# Designing a minibinder for the NUDIX enzyme YjhB

The target is ADP-ribose pyrophosphatase YjhB, of the NUDIX family, from Actinomycetes (possibly one domain of it).

Target sequence: MPFPATTRVGAVSQPESYVDRLRALVGHDPIFMPSAGCAVLDQDGAGATRVLLQQRGEPGGPWGLPGGALELGETVAEAAVRETREETGLVVEPHGLLGVFSGARSHTYPNGDVVQAVVTMFVARVVSGTLAADGGETRALGWFALDGLPEPLFGPHVTMVETLVAGDRGVWD

Starting binder: MSKRIYALLIRNGDQRQLNLQPLETGNQFVLSLDPNEDPEEAREAARELLRGVLKRSGASMSEEEIDAILDAFAALFEEGDDE

Predicted structure:
């Protein structure tokens, strides 16, 4: 329980996650990072759809969808549920595929790590739990109407959020 | 107007939190920062969240109330505030 599956940028590494073990071998070199996450949806009292977003990183940082890297032995759905619980405090149930997003681009994190993520993004609903930011990777959490999204959005998630807002499902790049 | 936001200031272990709940929706927005965050940066993060929540909820709050919440949150990041 006290060890999140996703190591925070800049945190002291423990050899407990797949990504941590890989980084111990390859340093900052580019890696593929299979990842999964959830567009967690609910409805307000008027029936308007809201999505759960998290603010990451530095003050004024971008808002994105919860998610993170797979661990060995997990399916994409299992990783999406685990990461959502760790980052938001919510237990969620995936019930659809938003899409698979690979982007064909590398990203460099502040600690110098370079990744090319392949992200499976689900649409999910809340089963239980109380919203709680973990204070590490997640600075803030909130429910946002799809027509009132915050700025800035986390760049790698822009296409995912646009797909969600358009009502599209099961997309791929 | 009668729309209101419930605001909580929380020390949660080594985290400092602002929890905003628009009363009409029961929705929840949580800001959580490391206690070593610069107080002025914390204040600005809280201002950003609070103004966004007010706009989205349709709630109104006087500038004095806004400043009081922001000052109280920022104070959670100042050492020696025993006066």
């Amino acid at each position: 329980m006290p060890f999140p599956a996703t190591t925070r940028v800049g945190a002291v590494s423990q050899p407990e996650s797949y990504v941590d073990r890989l980084r111990a071998l390859v340093g900052h070199d580019p890696i593929f990072m299979p990842s999964a996450g959830c567009a967690v949806l609910d409805q307000d009292g008027a029936g308007a759809t809201r999505v759960l977003l998290q603010q990451r990183g530095e003050p004024g940082g971008p808002w994105g969808l919860p998610g993170g890297a797979l661990e060995l032995g997990e399916t994409v759905a299992e990783a999406a549920v685990r990461e959502t619980r760790e980052e938001t405090g919510l237990v969620v149930e995936p019930h659809g595929l938003l899409g698979v997003f690979s982007g064909a681009r590398s990203h460099t994190y502040p600690n110098g790590d370079v990744v090319q993520a392949v992200v499976t993004m689900f649409v999910a609903r809340v089963v239980s739990g109380t919203l709680a930011a973990d204070g590490g990777e997640t600075r803030a959490l909130g429910w946002f109407a799809l027509d009132g999204l915050p700025e800035p959005l986390f760049g790698p998630h822009v296409t995912m959020v646009e797909t969600l807002v358009a009502g599209d499902r099961g997309v791929w790049d | 107007m009668s729309k209101r936001i419930y605001a909580l200031l929380i020390r949660n272990g080594d985290q400092r939190q602002l929890n905003l709940q628009p009363l009409e929706t029961g929705n929840q927005f949580v800001l959580s920062l490391d206690p070593n965050e610069d107080p002025e940066e914390a204040r600005e993060a809280a201002r950003e969240l609070l103004r966004g929540v007010l706009k989205r909820s349709g709630a109104s709050m006087s500038e004095e109330e806004i400043d009081a919440i922001l000052d109280a949150f920022a104070a959670l990041f100042e050492e020696g505030d025993d006066e």

Every structure and binding outcome here comes from prediction, not measurement.

## Candidate 1

Q: What happens with arginine in place of the binder's Gln15 and alanine in place of both Ser32 and Leu33?

A: Predicted affinity rises sharply. The starting binder has no reliable docked position, but now Ala32, on its third strand, rests on target Ala133 and hydrogen-bonds backbone to backbone with target Arg139. Ala33 grazes that arginine, and Arg15, on the second strand, brushes target Ala132. Small side chains may let the strands pair, though no mutation is tested alone. This becomes the parent sequence.

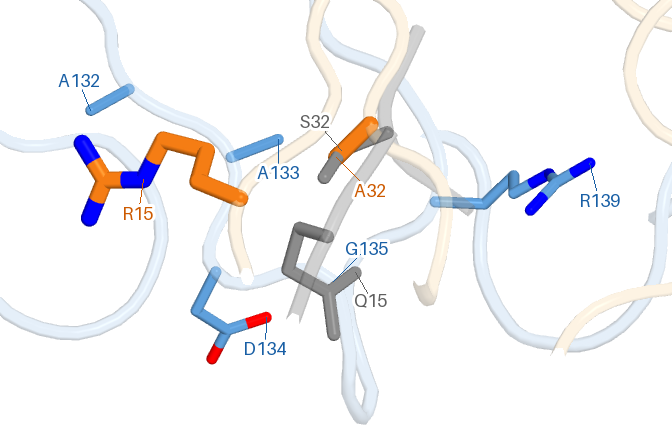
Alanine in place of Ser32 and arginine in place of Gln15 near target Ala132, Ala133 and Arg139, with old side chains gray, new ones orange and target residues blue. In every panel, a dashed line is a polar contact in that particular model; the text follows the consensus of the predictions, so the two can differ.

## Candidate 2

Q: How does the binder fare with isoleucine in place of Val30 and asparagine in place of Asp34?

A: The calculation favors it. On the third strand, Ile30 keeps valine's packing against target Leu131 and its backbone pairing with target Leu141. Loop residue 34, previously without a lasting contact, hydrogen-bonds to the backbone of target Gly135. That bond or the larger hydrophobic side chain could explain the gain. Both mutations are kept.

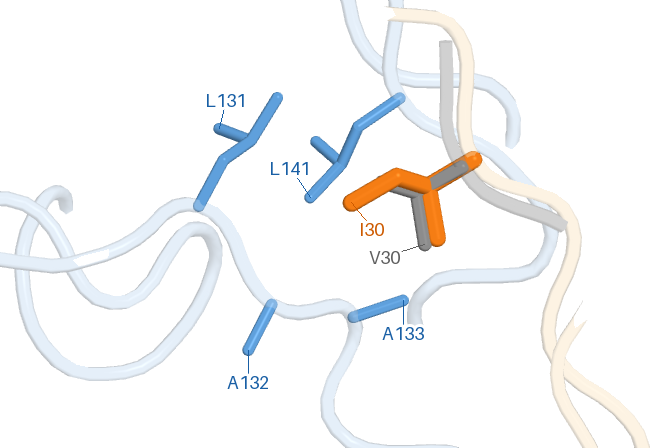
Isoleucine in place of Val30, beside target Leu131 and Leu141.

## Candidate 3

Q: What about tyrosine in place of Phe29 and glutamine in place of Gly52?

A: The predicted loss is large. Third-strand Phe29 lies against target Gly142, Trp143 and Phe144, whereas tyrosine retains only Phe144. Gln52, on the first helix, merely skims target Trp63, Pro150 and Glu151. Binder Arg56 gains a bond to the backbone of target Leu149, but binder Thr25 leaves target Asp44 and Gly45. Poorer packing may be responsible. The parent sequence stays.

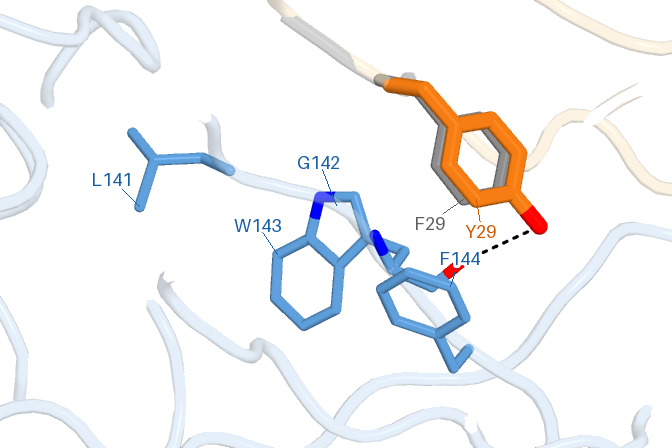
Tyrosine in place of Phe29, with target Gly142, Trp143 and Phe144.

## Candidate 4

Q: What follows from serine in place of Leu49, glutamine in place of Gly52 and alanine in place of Arg56?

A: Predicted affinity rises. Along the first helix, Ser49 trades leucine's packing on target Trp63 for a hydrogen bond to target Gln55. Gln52 now bonds to target Gln55 and Trp63 and to the backbones of Gly60 and Glu151. Ala56 keeps arginine's contact with target Phe144 and adds Leu149 and Pro150. Binder Gln17 also gains bonds to the backbones of target Leu131 and Ala133.

Glutamine makes none of these bonds at position 52 in candidate 3, so smaller neighbors plausibly give it room. All three mutations carry forward.

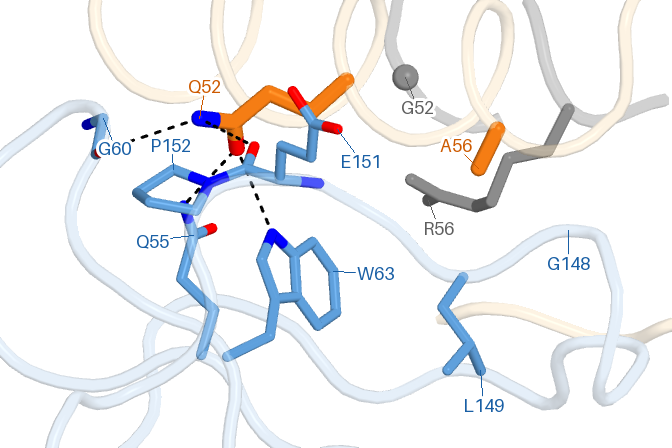
Alanine in place of Arg56 and glutamine in place of Gly52 near target Gln55, Trp63, Leu149 and Glu151, with the old binder overlaid on the new pose.

## Candidate 5

Q: What is the effect of glutamine in place of Asn27, serine in place of Asn34 and asparagine in place of Gln52?

A: The calculation strongly disfavors them. Asn52 only rests on target Pro150, probably too short to reach glutamine's bonding partners. Loop residue 27 packs against target Arg50 and Trp143 but no longer bonds to the arginine, while residue 34 still just brushes target Gly136. The missing hydrogen bonds are a likely cause, and the mutations are dropped.

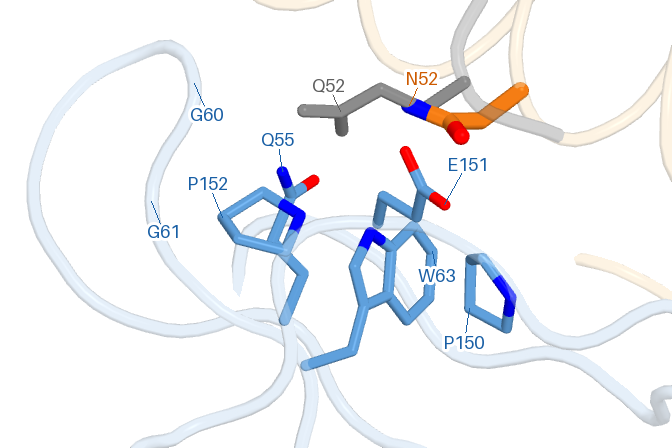
Asparagine in place of Gln52, near target Gln55, Trp63 and Pro150.

## Candidate 6

Q: How do glutamate in place of Leu8, serine in place of Ala42 and leucine in place of Glu48 perform?

A: They bring a predicted gain. On the first helix, Glu48 packs against target Gly60, and leucine extends that contact to Pro59, whose nonpolar ring suits a hydrophobic partner. Residues 8 (first strand) and 42 (first helix) have no persistent target contact before or after. Binder Asn34 also settles against target Gly136. Leu48 is the likeliest contributor, though it is not isolated. This is the new parent sequence.

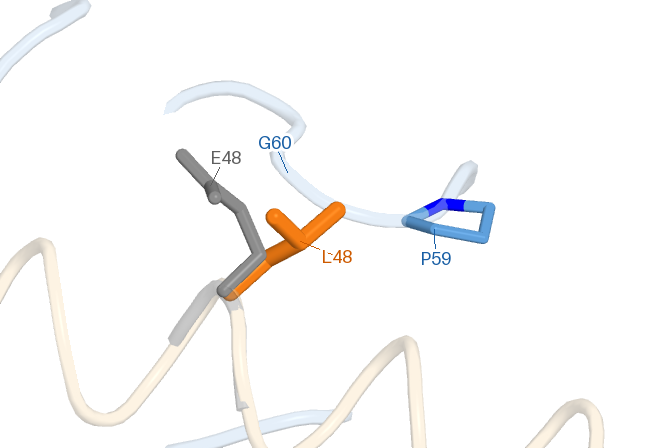
Leucine in place of Glu48, beside target Pro59 and Gly60.

## Candidate 7

Q: What comes of glutamate in place of Thr25, serine in place of Phe29 and aspartate in place of Glu37?

A: Predicted affinity falls. Loop residue 37 keeps its salt bridge to target Arg139 and adds packing on Pro59, while residues 25 and 29 touch the target only lightly either way. Binder Arg15 exchanges target Ala132 for other contacts nearby. Binder Gln17 loses its bond to target Leu131, and binder Gly26 its bond to target Arg50. These indirect losses may outweigh the gains, and the parent sequence stands.

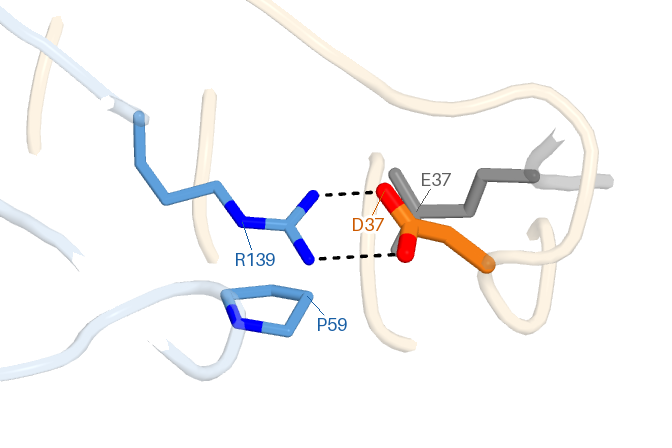
Aspartate in place of Glu37, with target Pro59 and Arg139.

## Candidate 8

Q: And asparagine in place of Arg15, histidine in place of Phe29 and tyrosine in place of Leu48?

A: Predicted affinity drops steeply. His29 gains packing on target Gly142 and Phe144 and a bond to the Trp143 backbone. However, Asn15 gives up target Ala132, Tyr48 gives up target Pro59, and binder Gln17, Ile30 and Asn34 each lose contact. The scattered losses seem to dominate, so nothing is kept.

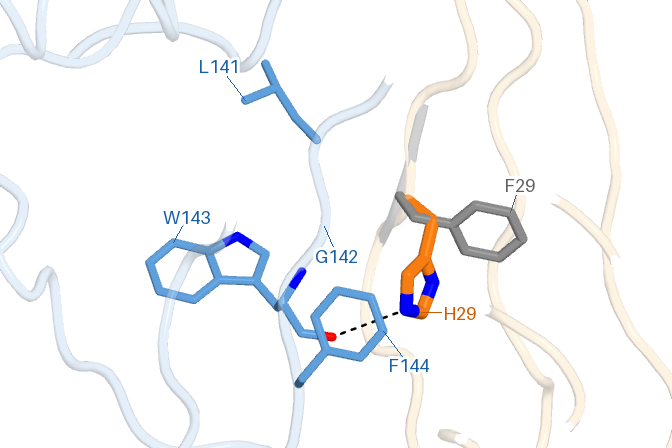
Histidine in place of Phe29, beside target Gly142, Trp143 and Phe144.

## Candidate 9

Q: What happens with glutamate in place of Thr25, lysine in place of Phe29 and leucine in place of Gln52?

A: There is a large predicted loss, and the binder no longer docks reliably. Leucine cannot form Gln52's side-chain hydrogen bonds, and lysine puts a charge where a hydrophobic ring was. Either could matter, but there are no dependable contacts to judge by. The parent sequence is unchanged.

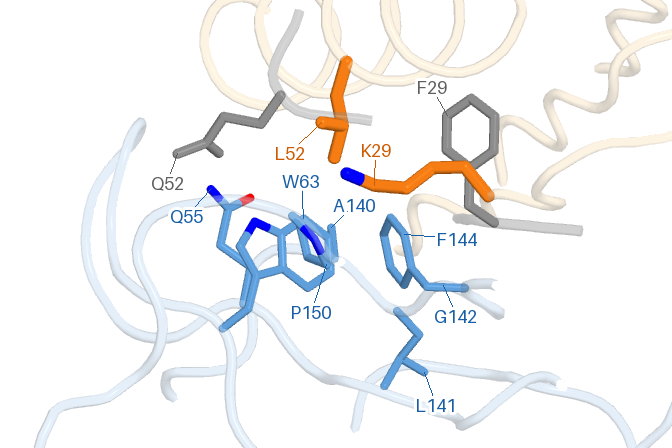
Leucine in place of Gln52 and lysine in place of Phe29, near target Gln55, Trp63 and Gly142.

## Candidate 10

Q: How does tyrosine in place of Phe29 fare alongside alanine in place of Glu40?

A: The calculation disfavors the pair. Where Phe29 only grazes target Leu141 and Gly142, tyrosine packs on Gly142 and Phe144 and bonds to the Trp143 backbone. Helix residue 40 stays clear of the target. The contacts do not explain this loss, and neither mutation is retained.

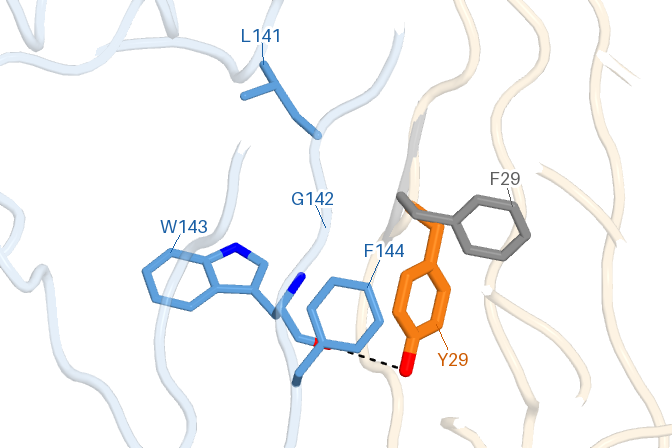
Tyrosine in place of Phe29, alongside target residues Leu141 to Phe144.

## Candidate 11

Q: What about leucine in place of Phe29 and tyrosine in place of Ala32?

A: The result is a predicted loss. Leu29 makes only glancing contacts. Tyr32 preserves the backbone pairing with target Arg139 and spreads over Ala132, Ala133 and their surroundings. Meanwhile binder Arg15 leaves target Ala132, and binder Gln17 loses its bonds to target Leu131 and Ala133. The bulky ring may crowd out the second strand. The parent sequence remains.

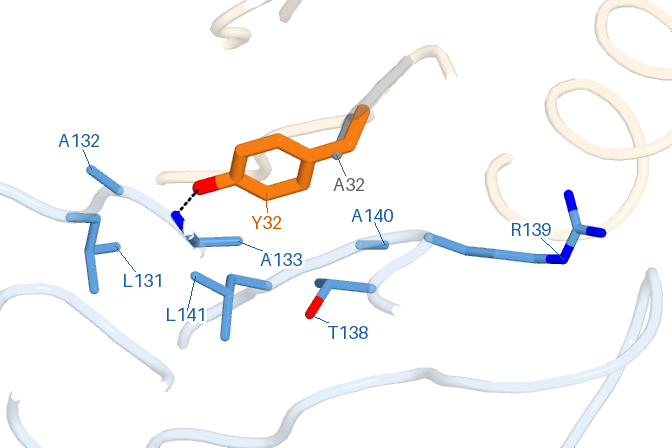
Tyrosine in place of Ala32, among target Ala132, Ala133 and Arg139.

## Candidate 12

Q: What follows from isoleucine in place of Asn27 and leucine in place of Gln52?

A: Predicted affinity falls sharply. Ile27 still lies against target Trp143 but cannot bond to Arg50. Leu52 only skims target Gln55, Trp63 and Glu151, with glutamine's bonds gone. Nonpolar side chains appear to be poor substitutes at these polar sites, and both are discarded.

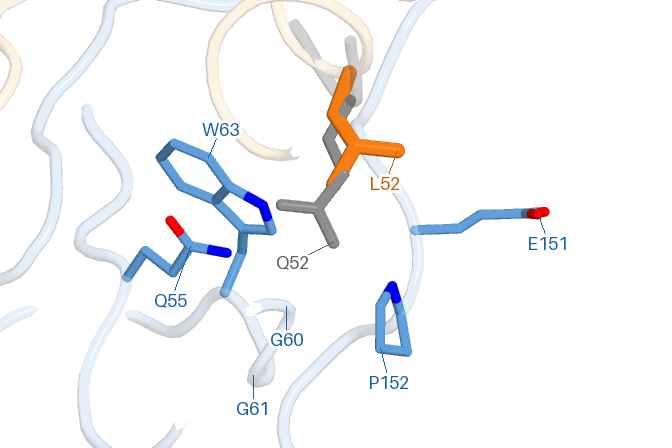
Leucine in place of Gln52, near target Gln55, Trp63 and Glu151.

## Candidate 13

Q: What is the effect of leucine in place of Gly26, alanine in place of Leu31 and tyrosine in place of Glu37?

A: The calculation heavily disfavors them and finds no trustworthy pose. Tyrosine lacks the charge for the salt bridge to target Arg139. Leucine may distort the loop where Gly26's backbone bonds to target Arg50. Third-strand Leu31 has little target contact but could support the binder's fold. These causes cannot be separated, and the parent sequence holds.

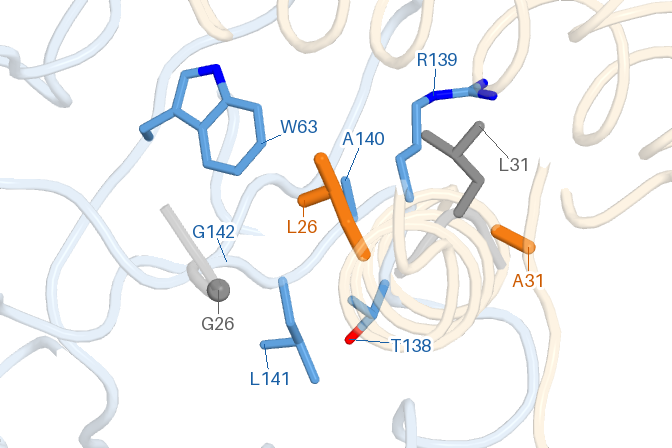
Leucine in place of Gly26 and alanine in place of Leu31, overlaid on the earlier design's pose with target Arg139, Ala140 and Leu141.

## Candidate 14

Q: How do leucine in place of both Gln28 and Phe29, and isoleucine in place of Leu48, perform?

A: They give a large predicted loss. Loop residue 28 keeps its packing on target Leu131 and backbone pairing with Trp143, and contact at 29 stays light. Ile48 only grazes target Pro59 and Gly60, while binder Gln52 and Asn34 lose packing on target Gly60 and Gly136, respectively. Isoleucine's branching may fit less well, though the contacts only partly explain so large a drop. None is kept.

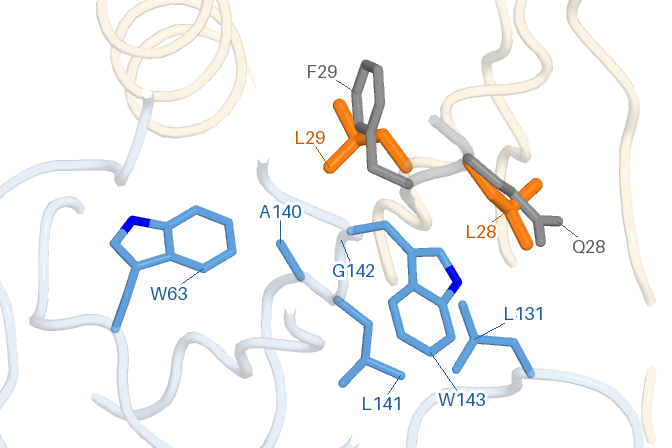
Leucine in place of both Gln28 and Phe29, with target Leu131, Gly142 and Trp143.

## Candidate 15

Q: What comes of lysine in place of Arg15, asparagine in place of Phe29 and glycine in place of Ala45?

A: Predicted affinity falls a long way, and the binder shifts position. Lys15 leaves target Ala132, Asn29 bonds to the backbone of target Trp143, and helix residue 45 trades packing on target Pro59 for a backbone bond with Gly60. Binder Gln17, Gly26 and Gln28 lose their bonds to target Leu131, Arg50 and Trp143, respectively, which probably outweighs the new contacts. The parent sequence is retained.

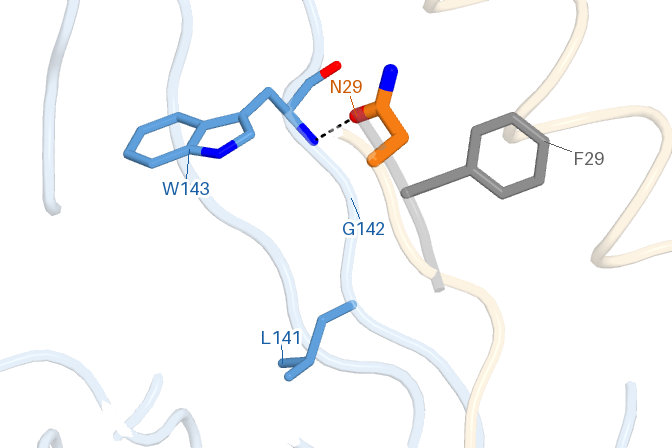
Asparagine in place of Phe29, beside target Leu141, Gly142 and Trp143.

## What this target wants from a binder

The best design is candidate 6, which combines the mutations of candidates 1, 2, 4 and 6. It has a confidently modelled interface and a large predicted gain over the start.

Final binder: MSKRIYAELIRNGDRRQLNLQPLETGNQFILAANPNEDPEESREAARLSLRQVLKASGASMSEEEIDAILDAFAALFEEGDDE

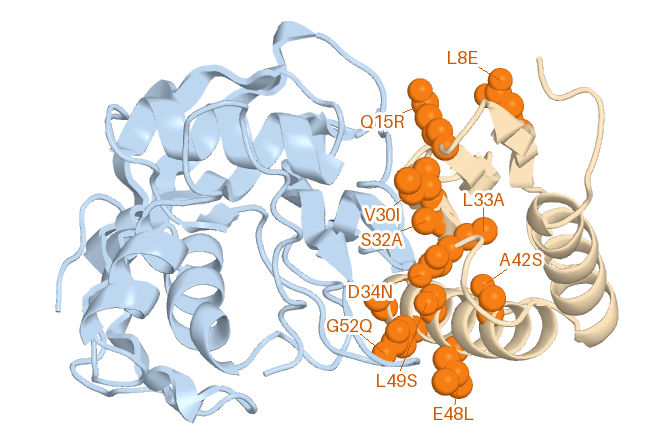
The final complex, with the target pale blue, the binder pale orange and side chains that differ from the start as orange spheres.

The predictions favor backbone pairing of binder residues 28, 30 and 32 with target Trp143, Leu141 and Arg139, with hydrophobic isoleucine at 30 and small alanine at 32. Around this strand, binder Arg15 packs on target Ala132, Gln17 and Asn34 bond to the target's backbone, Gly26 and Asn27 hold target Arg50, and an acidic residue at 37 meets target Arg139.

On the binder's helix, they favor Ala45 and Leu48 against target Pro59, and nonpolar Val53 and Ala56 against target Phe144. Position 52 appears to need glutamine's reach and hydrogen bonding toward target Gln55 and Trp63, with small neighbors at 49 and 56.

The calculation disfavors candidates with a shorter or nonpolar residue replacing Gln52, a bulky ring at 32, or no bond between residue 27 and target Arg50. Every candidate replacing Phe29 also shows a predicted loss, though always with other mutations present. Extra contacts at one position are no assurance of a predicted gain, especially when established hydrogen bonds disappear elsewhere.